# Reviewing an antibody Fv against the Pediococcus head-tail adaptor protein

The antibody covers a mixed surface on the Pediococcus head-tail adaptor protein: strands bearing aromatic, aliphatic and acidic side chains, together with neighbouring loops and helices.

Target sequence: MKGINYSRLDFKIELGNQELTNKVNPNTGERVSDFVAKRKIWAAQWSFTVNQNLSLQGLGIKNAVGFVIRHKSLIEQYTYVKYGSELYRIQNIDVDDGSQSNGFDLITCTKEVINHA

Starting Fv: VH: QVQLVQSGAEVKKPGSSVKVSCKASGGTFRNYAISWVRQAPGQGLEWMGGILLYLGATNYAQKFQGRVTITADESTSTAYMELSSLRSEDTAVYYCARHDGLFGPRGSSLRFDLGIWGQGTTVTVSS VL: QSALTQPASVSASPGQSITISCTGTSSDIGRLNLVSWYQQHPGKAPKLLIFDVNQRPSGVSHRFSGSKSGNTASLTISGLQAEDEADYYCASSTFTMRQVFGTGTKVTVL

All structures and outcomes here are computed predictions, not laboratory measurements. Numbering is sequential along each chain rather than by an antibody scheme. Binder residues are marked heavy or light, and unmarked residues belong to the target.

Initially, heavy CDR-H2 lies against Arg8, Leu9, Val68 and Phe104, while heavy CDR-H3 covers Trp46. The light chain meets Phe48, the helix around Gln52, and the acidic Asp94 and Asp96. This Fv is the current lead at the outset.

## 1. Heavy R30G, light D52Q

Compared with the current lead, heavy R30G with light D52Q produces looser predicted binding. Heavy Gly30 removes a positive charge near Arg8 but makes no lasting contact, while light Gln52 keeps the aspartate's hydrogen bond and packing with Asn51. These contacts do not explain the decline.

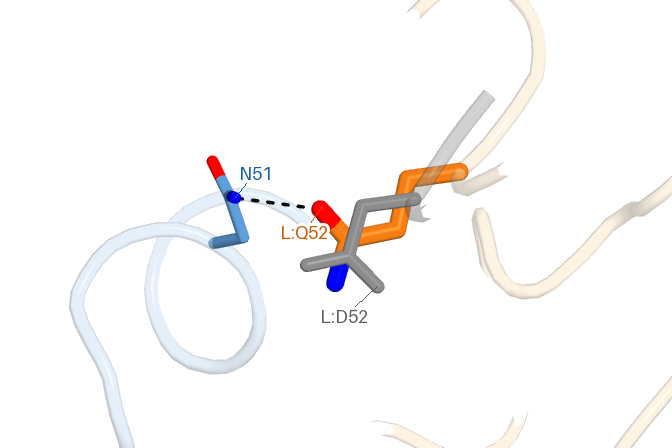
Light D52Q beside target Asn51, with the old side chain gray, the new one orange and the target blue. These views use one predicted model apiece and draw its polar contacts as dashes; the text counts only contacts that most of the models share.

## 2. Heavy R111L and F112L, light F95I

The binder receives heavy R111L, heavy F112L and light F95I, and the predicted outcome is a steep decline. In the lead, heavy Arg111 grazes Gln52, heavy Phe112 rests on Trp46, and light Phe95 contacts Phe48, Gln52, Leu56, Asp94 and Leu106. The variant cannot be placed reliably. Losing both rings may remove too much packing, but no replacement is tested alone.

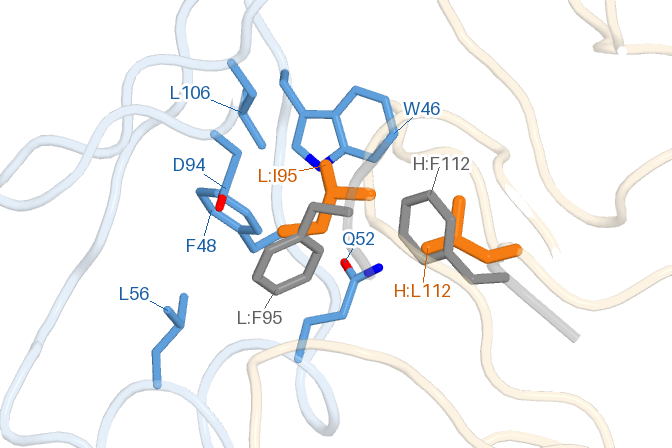
Light F95I and heavy F112L with target Trp46, Phe48, Gln52 and Leu56.

## 3. Heavy N59D and L110F

Assessed against the target, the heavy N59D and L110F variant is predicted to bind far less strongly than the current lead. Heavy Asn59 normally lies against Asp96 and hydrogen-bonds to the Phe104 backbone. Heavy Leu110 touches Trp46, and its backbone bonds to Gln52. The new arrangement is uncertain, leaving repulsion from Asp96 and crowding at Trp46 as possible causes.

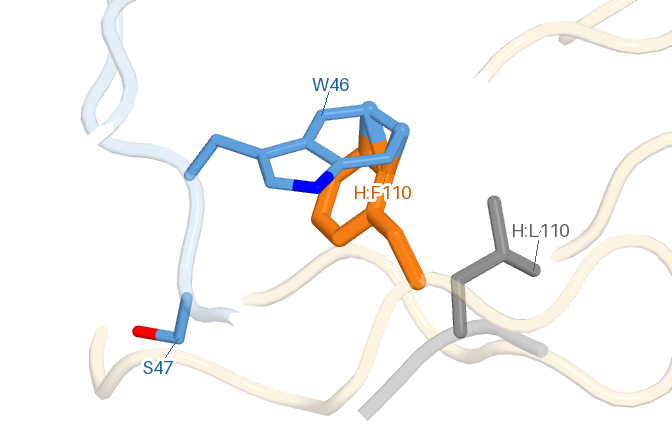
Heavy L110F beside target Trp46 and Ser47.

## 4. Heavy L110D

Heavy L110D alone seems to hurt predicted binding badly. No dependable arrangement of the complex emerges. Leucine offers the Trp46 ring a nonpolar partner, whereas aspartate is shorter and costly to withdraw from water, which probably accounts for the loss.

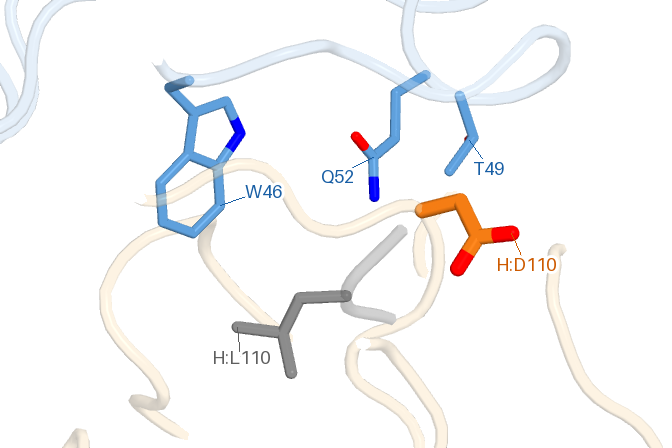
Heavy L110D, overlaid on the earlier pose, with target Trp46, Thr49 and Gln52.

## 5. Heavy P105A and L110D, light F95L

In the modelled complex, the variant with heavy P105A, heavy L110D and light F95L binds far less favorably than the current lead. Its position is unresolved. Heavy Pro105 has no stable contact to lose, and light Leu95 trims the side chain facing Phe48. Since aspartate beside Trp46 is very damaging by itself, this design says little about the other replacements.

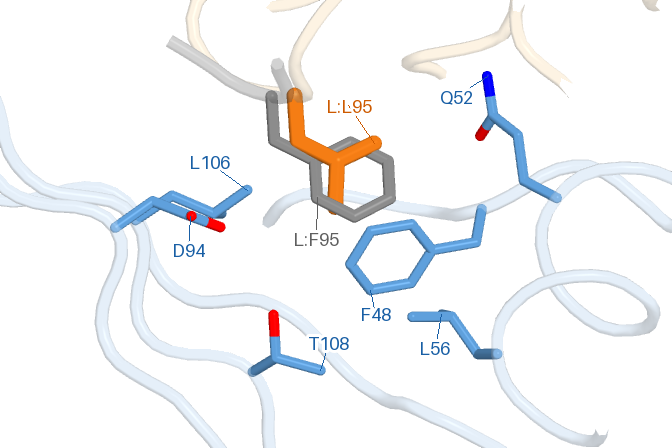
Light F95L among target Phe48, Gln52, Leu56 and Leu106.

## 6. Heavy L52F, light Q55L

Bearing heavy L52F and light Q55L, the binder is expected to bind less strongly. Heavy Phe52 keeps the leucine's contact with Phe104 and also reaches Trp46, while light position 55 only brushes Asn51 either way. The added contact brings no net benefit, and the cause of the decline is unclear.

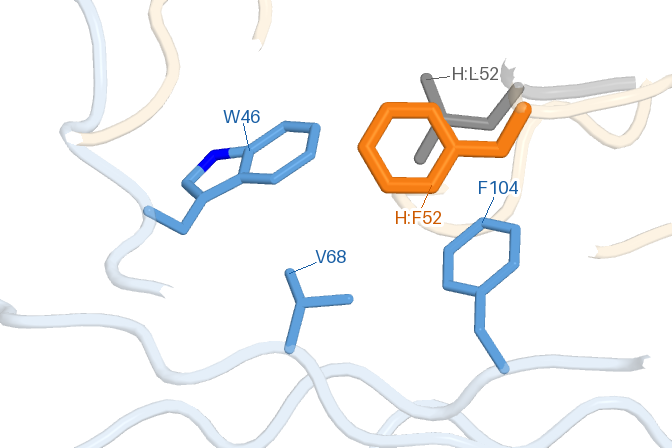
Heavy L52F with target Trp46, Val68 and Phe104.

## 7. Light N33F

Light N33F produces looser computed binding than the current lead. Light Asn33 sits against Ser55 and bonds to it through its backbone, but phenylalanine finds no steady partner. Packing appears elsewhere, at Asn102, Asn92 and Gln52. However, the hydrogen bonds from heavy Leu110 to Gln52 and light Asp52 to Asn51 vanish, as does the light Arg31 salt bridge to Asp94. The bulky ring may unsettle the fit along the polar helix.

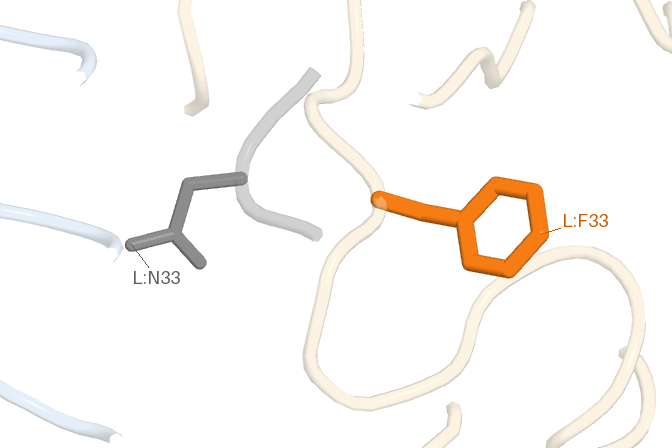
Light N33F, with the old binder overlaid on the new pose and no target residue near enough to draw.

## 8. Heavy L55Q and G56Y, light F95L

The replacements are heavy L55Q, heavy G56Y and light F95L, and the outcome is a large decline in predicted binding. In the lead, heavy Leu55 nestles among Arg8, Leu9 and Val68, and heavy Gly56 skims Arg70 and Asn102. The variant has no trustworthy placement. Polar glutamine may suit that largely nonpolar patch poorly, or tyrosine may not fit where glycine does. Neither effect is separated from losing the light Phe95 ring.

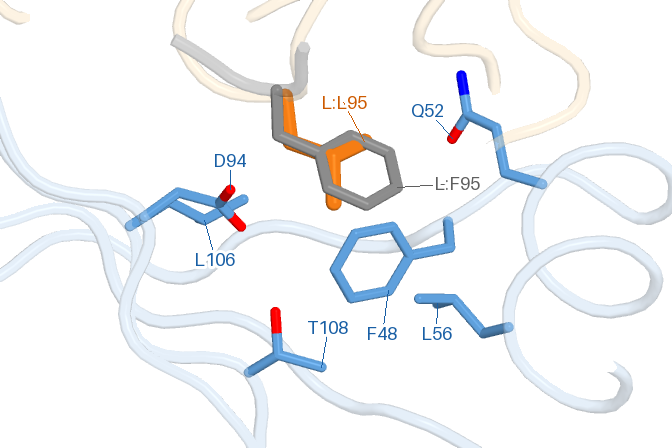
Light F95L near target Phe48, Gln52, Asp94 and Leu106.

## 9. Heavy N59R

When heavy N59R is assessed, it is predicted to bind more strongly than the current lead. Arginine preserves the asparagine's contacts with Asp96 and Phe104, and adds a salt bridge to Asp94 and a hydrogen bond to that residue's backbone. Its reach and positive charge plausibly suit this acidic patch. Asp94 also gains a hydrogen bond from light Thr96 but loses light Arg31, and heavy Leu52 leaves Phe104. The replacement is carried forward.

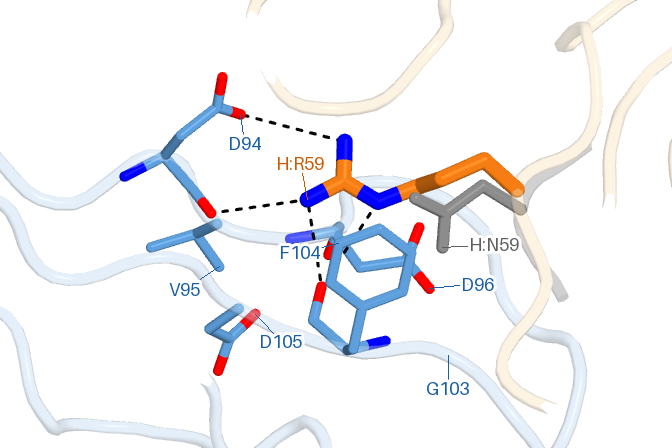
Heavy N59R with target Asp94, Asp96 and Phe104.

## 10. Heavy R30G, light F95R and R98K

Combining heavy R30G with light F95R and R98K seems to hurt greatly in the prediction. The antibody adopts a different pose, in which none of the new residues holds a contact. Light position 95 gives up Phe48, Gln52, Leu56 and Leu106, and light position 98 loses the lead's salt bridge to Asp97. A charge in the mostly hydrophobic site of light Phe95 is a plausible but unproven cause.

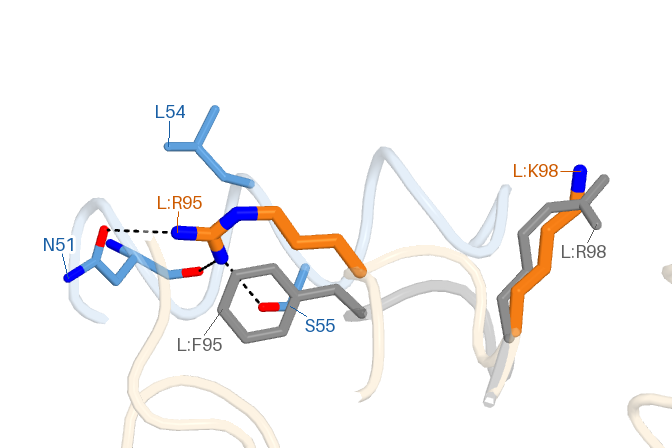
Light F95R and R98K, with the old binder overlaid on the new pose, near target Asn51, Leu54 and Ser55.

## 11. Heavy L55F and A57L

In models of the complex, the heavy L55F and A57L variant binds more favorably than the current lead. Heavy Phe55 retains Arg8, Leu9 and Val68 and adds Ala44. Heavy Leu57 retains Phe104 and adds Arg70 and Asn102. Both positions lose contact with Tyr6. The larger nonpolar side chains probably fill this surface better, though their shares are unknown.

Elsewhere, heavy Leu52 settles against Trp46 and Phe104, and heavy Ser108 pairs backbones with Gln45. Asp94 loses its salt bridge to heavy Arg59 and its bond to light Thr96, and heavy Phe112 leaves Trp46. Both replacements join the lead.

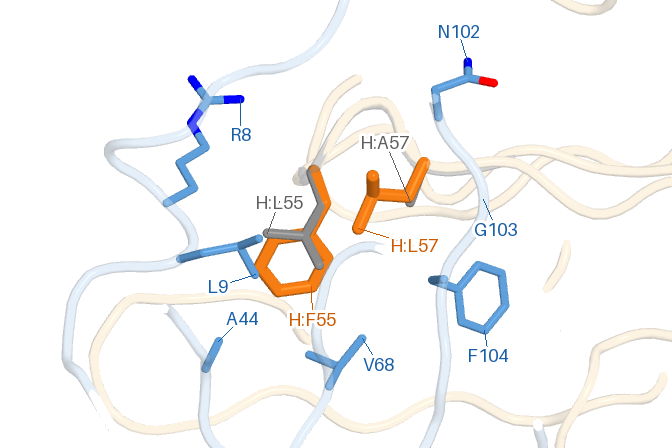
Heavy L55F and A57L with target Arg8, Leu9, Ala44, Val68, Asn102 and Phe104.

## 12. Heavy F55L and R59N

Carrying heavy F55L and R59N, the binder is predicted to hold the target less strongly. These reversions cost heavy position 55 its contact with Ala44 and heavy position 59 its bond to the Asp94 backbone. Light Arg31 regains its salt bridge to Asp94, apparently without compensating. The result supports keeping the phenylalanine and arginine as a pair.

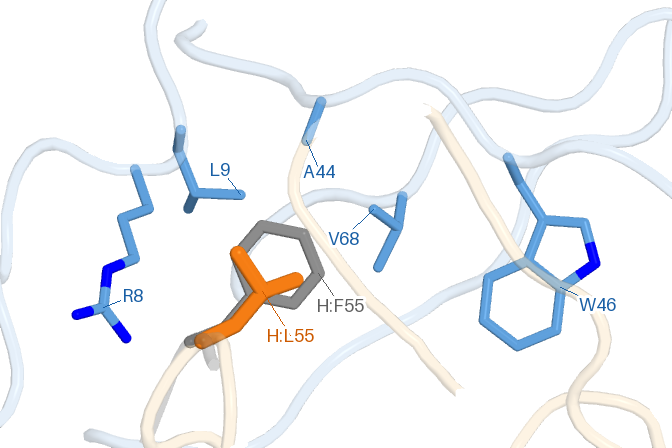
Heavy F55L with target Arg8, Leu9, Ala44 and Val68.

## 13. Heavy L52D and L110I

Relative to the current lead, heavy L52D with L110I produces much looser modelled binding. Heavy Ile110 maintains the leucine's contacts with Trp46 and Gln52, whereas heavy Asp52 loses both Trp46 and Phe104. Suspicion therefore falls on placing a carboxylate by these aromatic rings, although that replacement is not isolated.

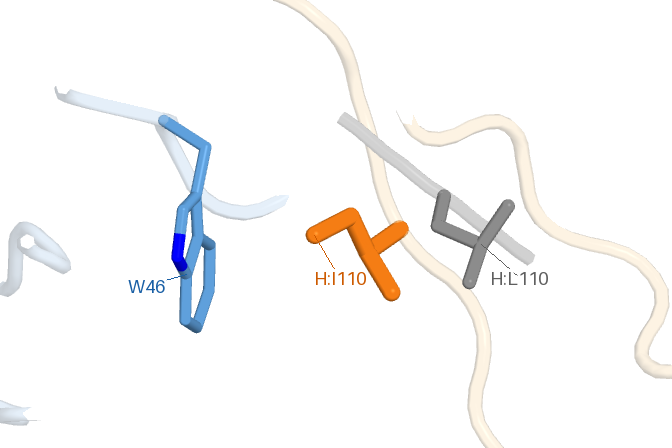
Heavy L110I beside target Trp46.

## 14. Heavy L52D and L110S

Heavy L52D is now paired with heavy L110S, and the computed outcome is a sharp decline. Heavy Asp52 again fails to engage the target. Heavy Ser110 keeps the backbone bond to Gln52 but no longer covers Trp46. Stripping nonpolar partners from that ring is a likely cause, even though heavy Phe112 returns to it.

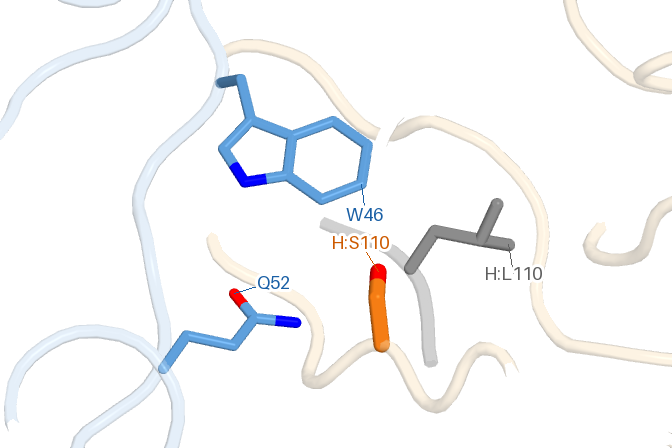
Heavy L110S with target Trp46 and Gln52.

## 15. Heavy S108A and F112V, light F95L

On assessment, the variant with heavy S108A, heavy F112V and light F95L is predicted to bind more strongly than the current lead. Heavy Ala108 keeps the Trp46 contact and the backbone bonds to Gln45 and Ser47, which need no serine hydroxyl. Heavy Val112 largely withdraws from Gln52, and light Leu95 holds Phe48 and Gln52 but releases Leu56.

Meanwhile, heavy Arg59 gains salt bridges to Asp94 and Asp96, and the heavy Gly56 backbone bonds to Asn102. Smaller side chains may let the antibody seat better, but none earns individual credit. Light F95L is evidently tolerable here, despite its presence in designs 5 and 8. All three replacements are kept.

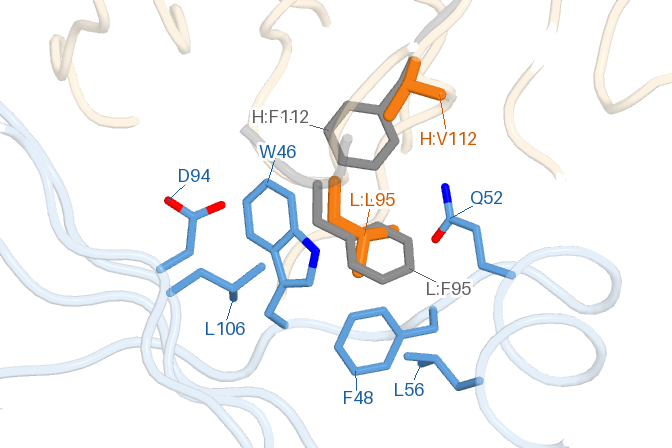
Light F95L and heavy F112V with target Trp46, Phe48, Gln52 and Leu56.

## What this target wants from a binder

Design 15 is the best overall, with far better predicted binding than the start and a confidently modelled interface. It carries heavy L55F, A57L, N59R, S108A and F112V, plus light F95L.

Final Fv: VH: QVQLVQSGAEVKKPGSSVKVSCKASGGTFRNYAISWVRQAPGQGLEWMGGILLYFGLTRYAQKFQGRVTITADESTSTAYMELSSLRSEDTAVYYCARHDGLFGPRGASLRVDLGIWGQGTTVTVSS VL: QSALTQPASVSASPGQSITISCTGTSSDIGRLNLVSWYQQHPGKAPKLLIFDVNQRPSGVSHRFSGSKSGNTASLTISGLQAEDEADYYCASSTLTMRQVFGTGTKVTVL

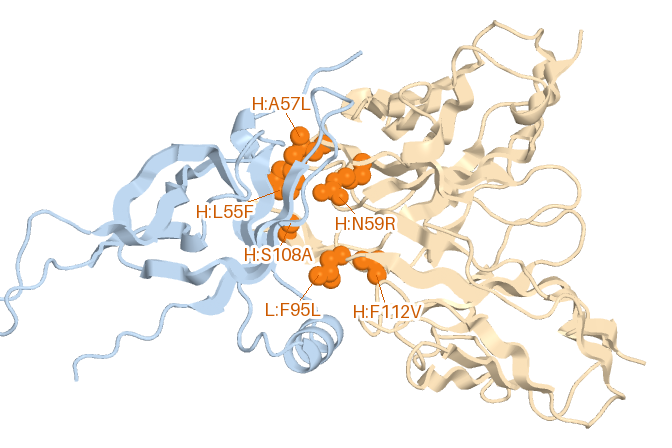
The final complex, with the target pale blue, the binder pale orange and side chains that differ from the start as orange spheres.

The predictions favor nonpolar cover for the target's strands: leucines at heavy 52 and 110 against Trp46, phenylalanine at heavy 55 by Leu9, Ala44 and Val68, and leucine at heavy 57 against Phe104. They also favor a long, positive arginine at heavy 59 for Asp94 and Asp96. Backbone pairing from heavy 58 to Asn102, and from heavy 108 to Gln45 and Ser47, supports this core. Alanine at heavy 108, valine at heavy 112 and leucine at light 95 are favored as a set.

The clearest things to avoid, each modelled alone, are aspartate at heavy 110 and phenylalanine at light 33. Combined replacements argue more tentatively against acids at heavy 52 or 59, a polar residue at heavy 55, bulk at heavy 56 and positive charge at light 95.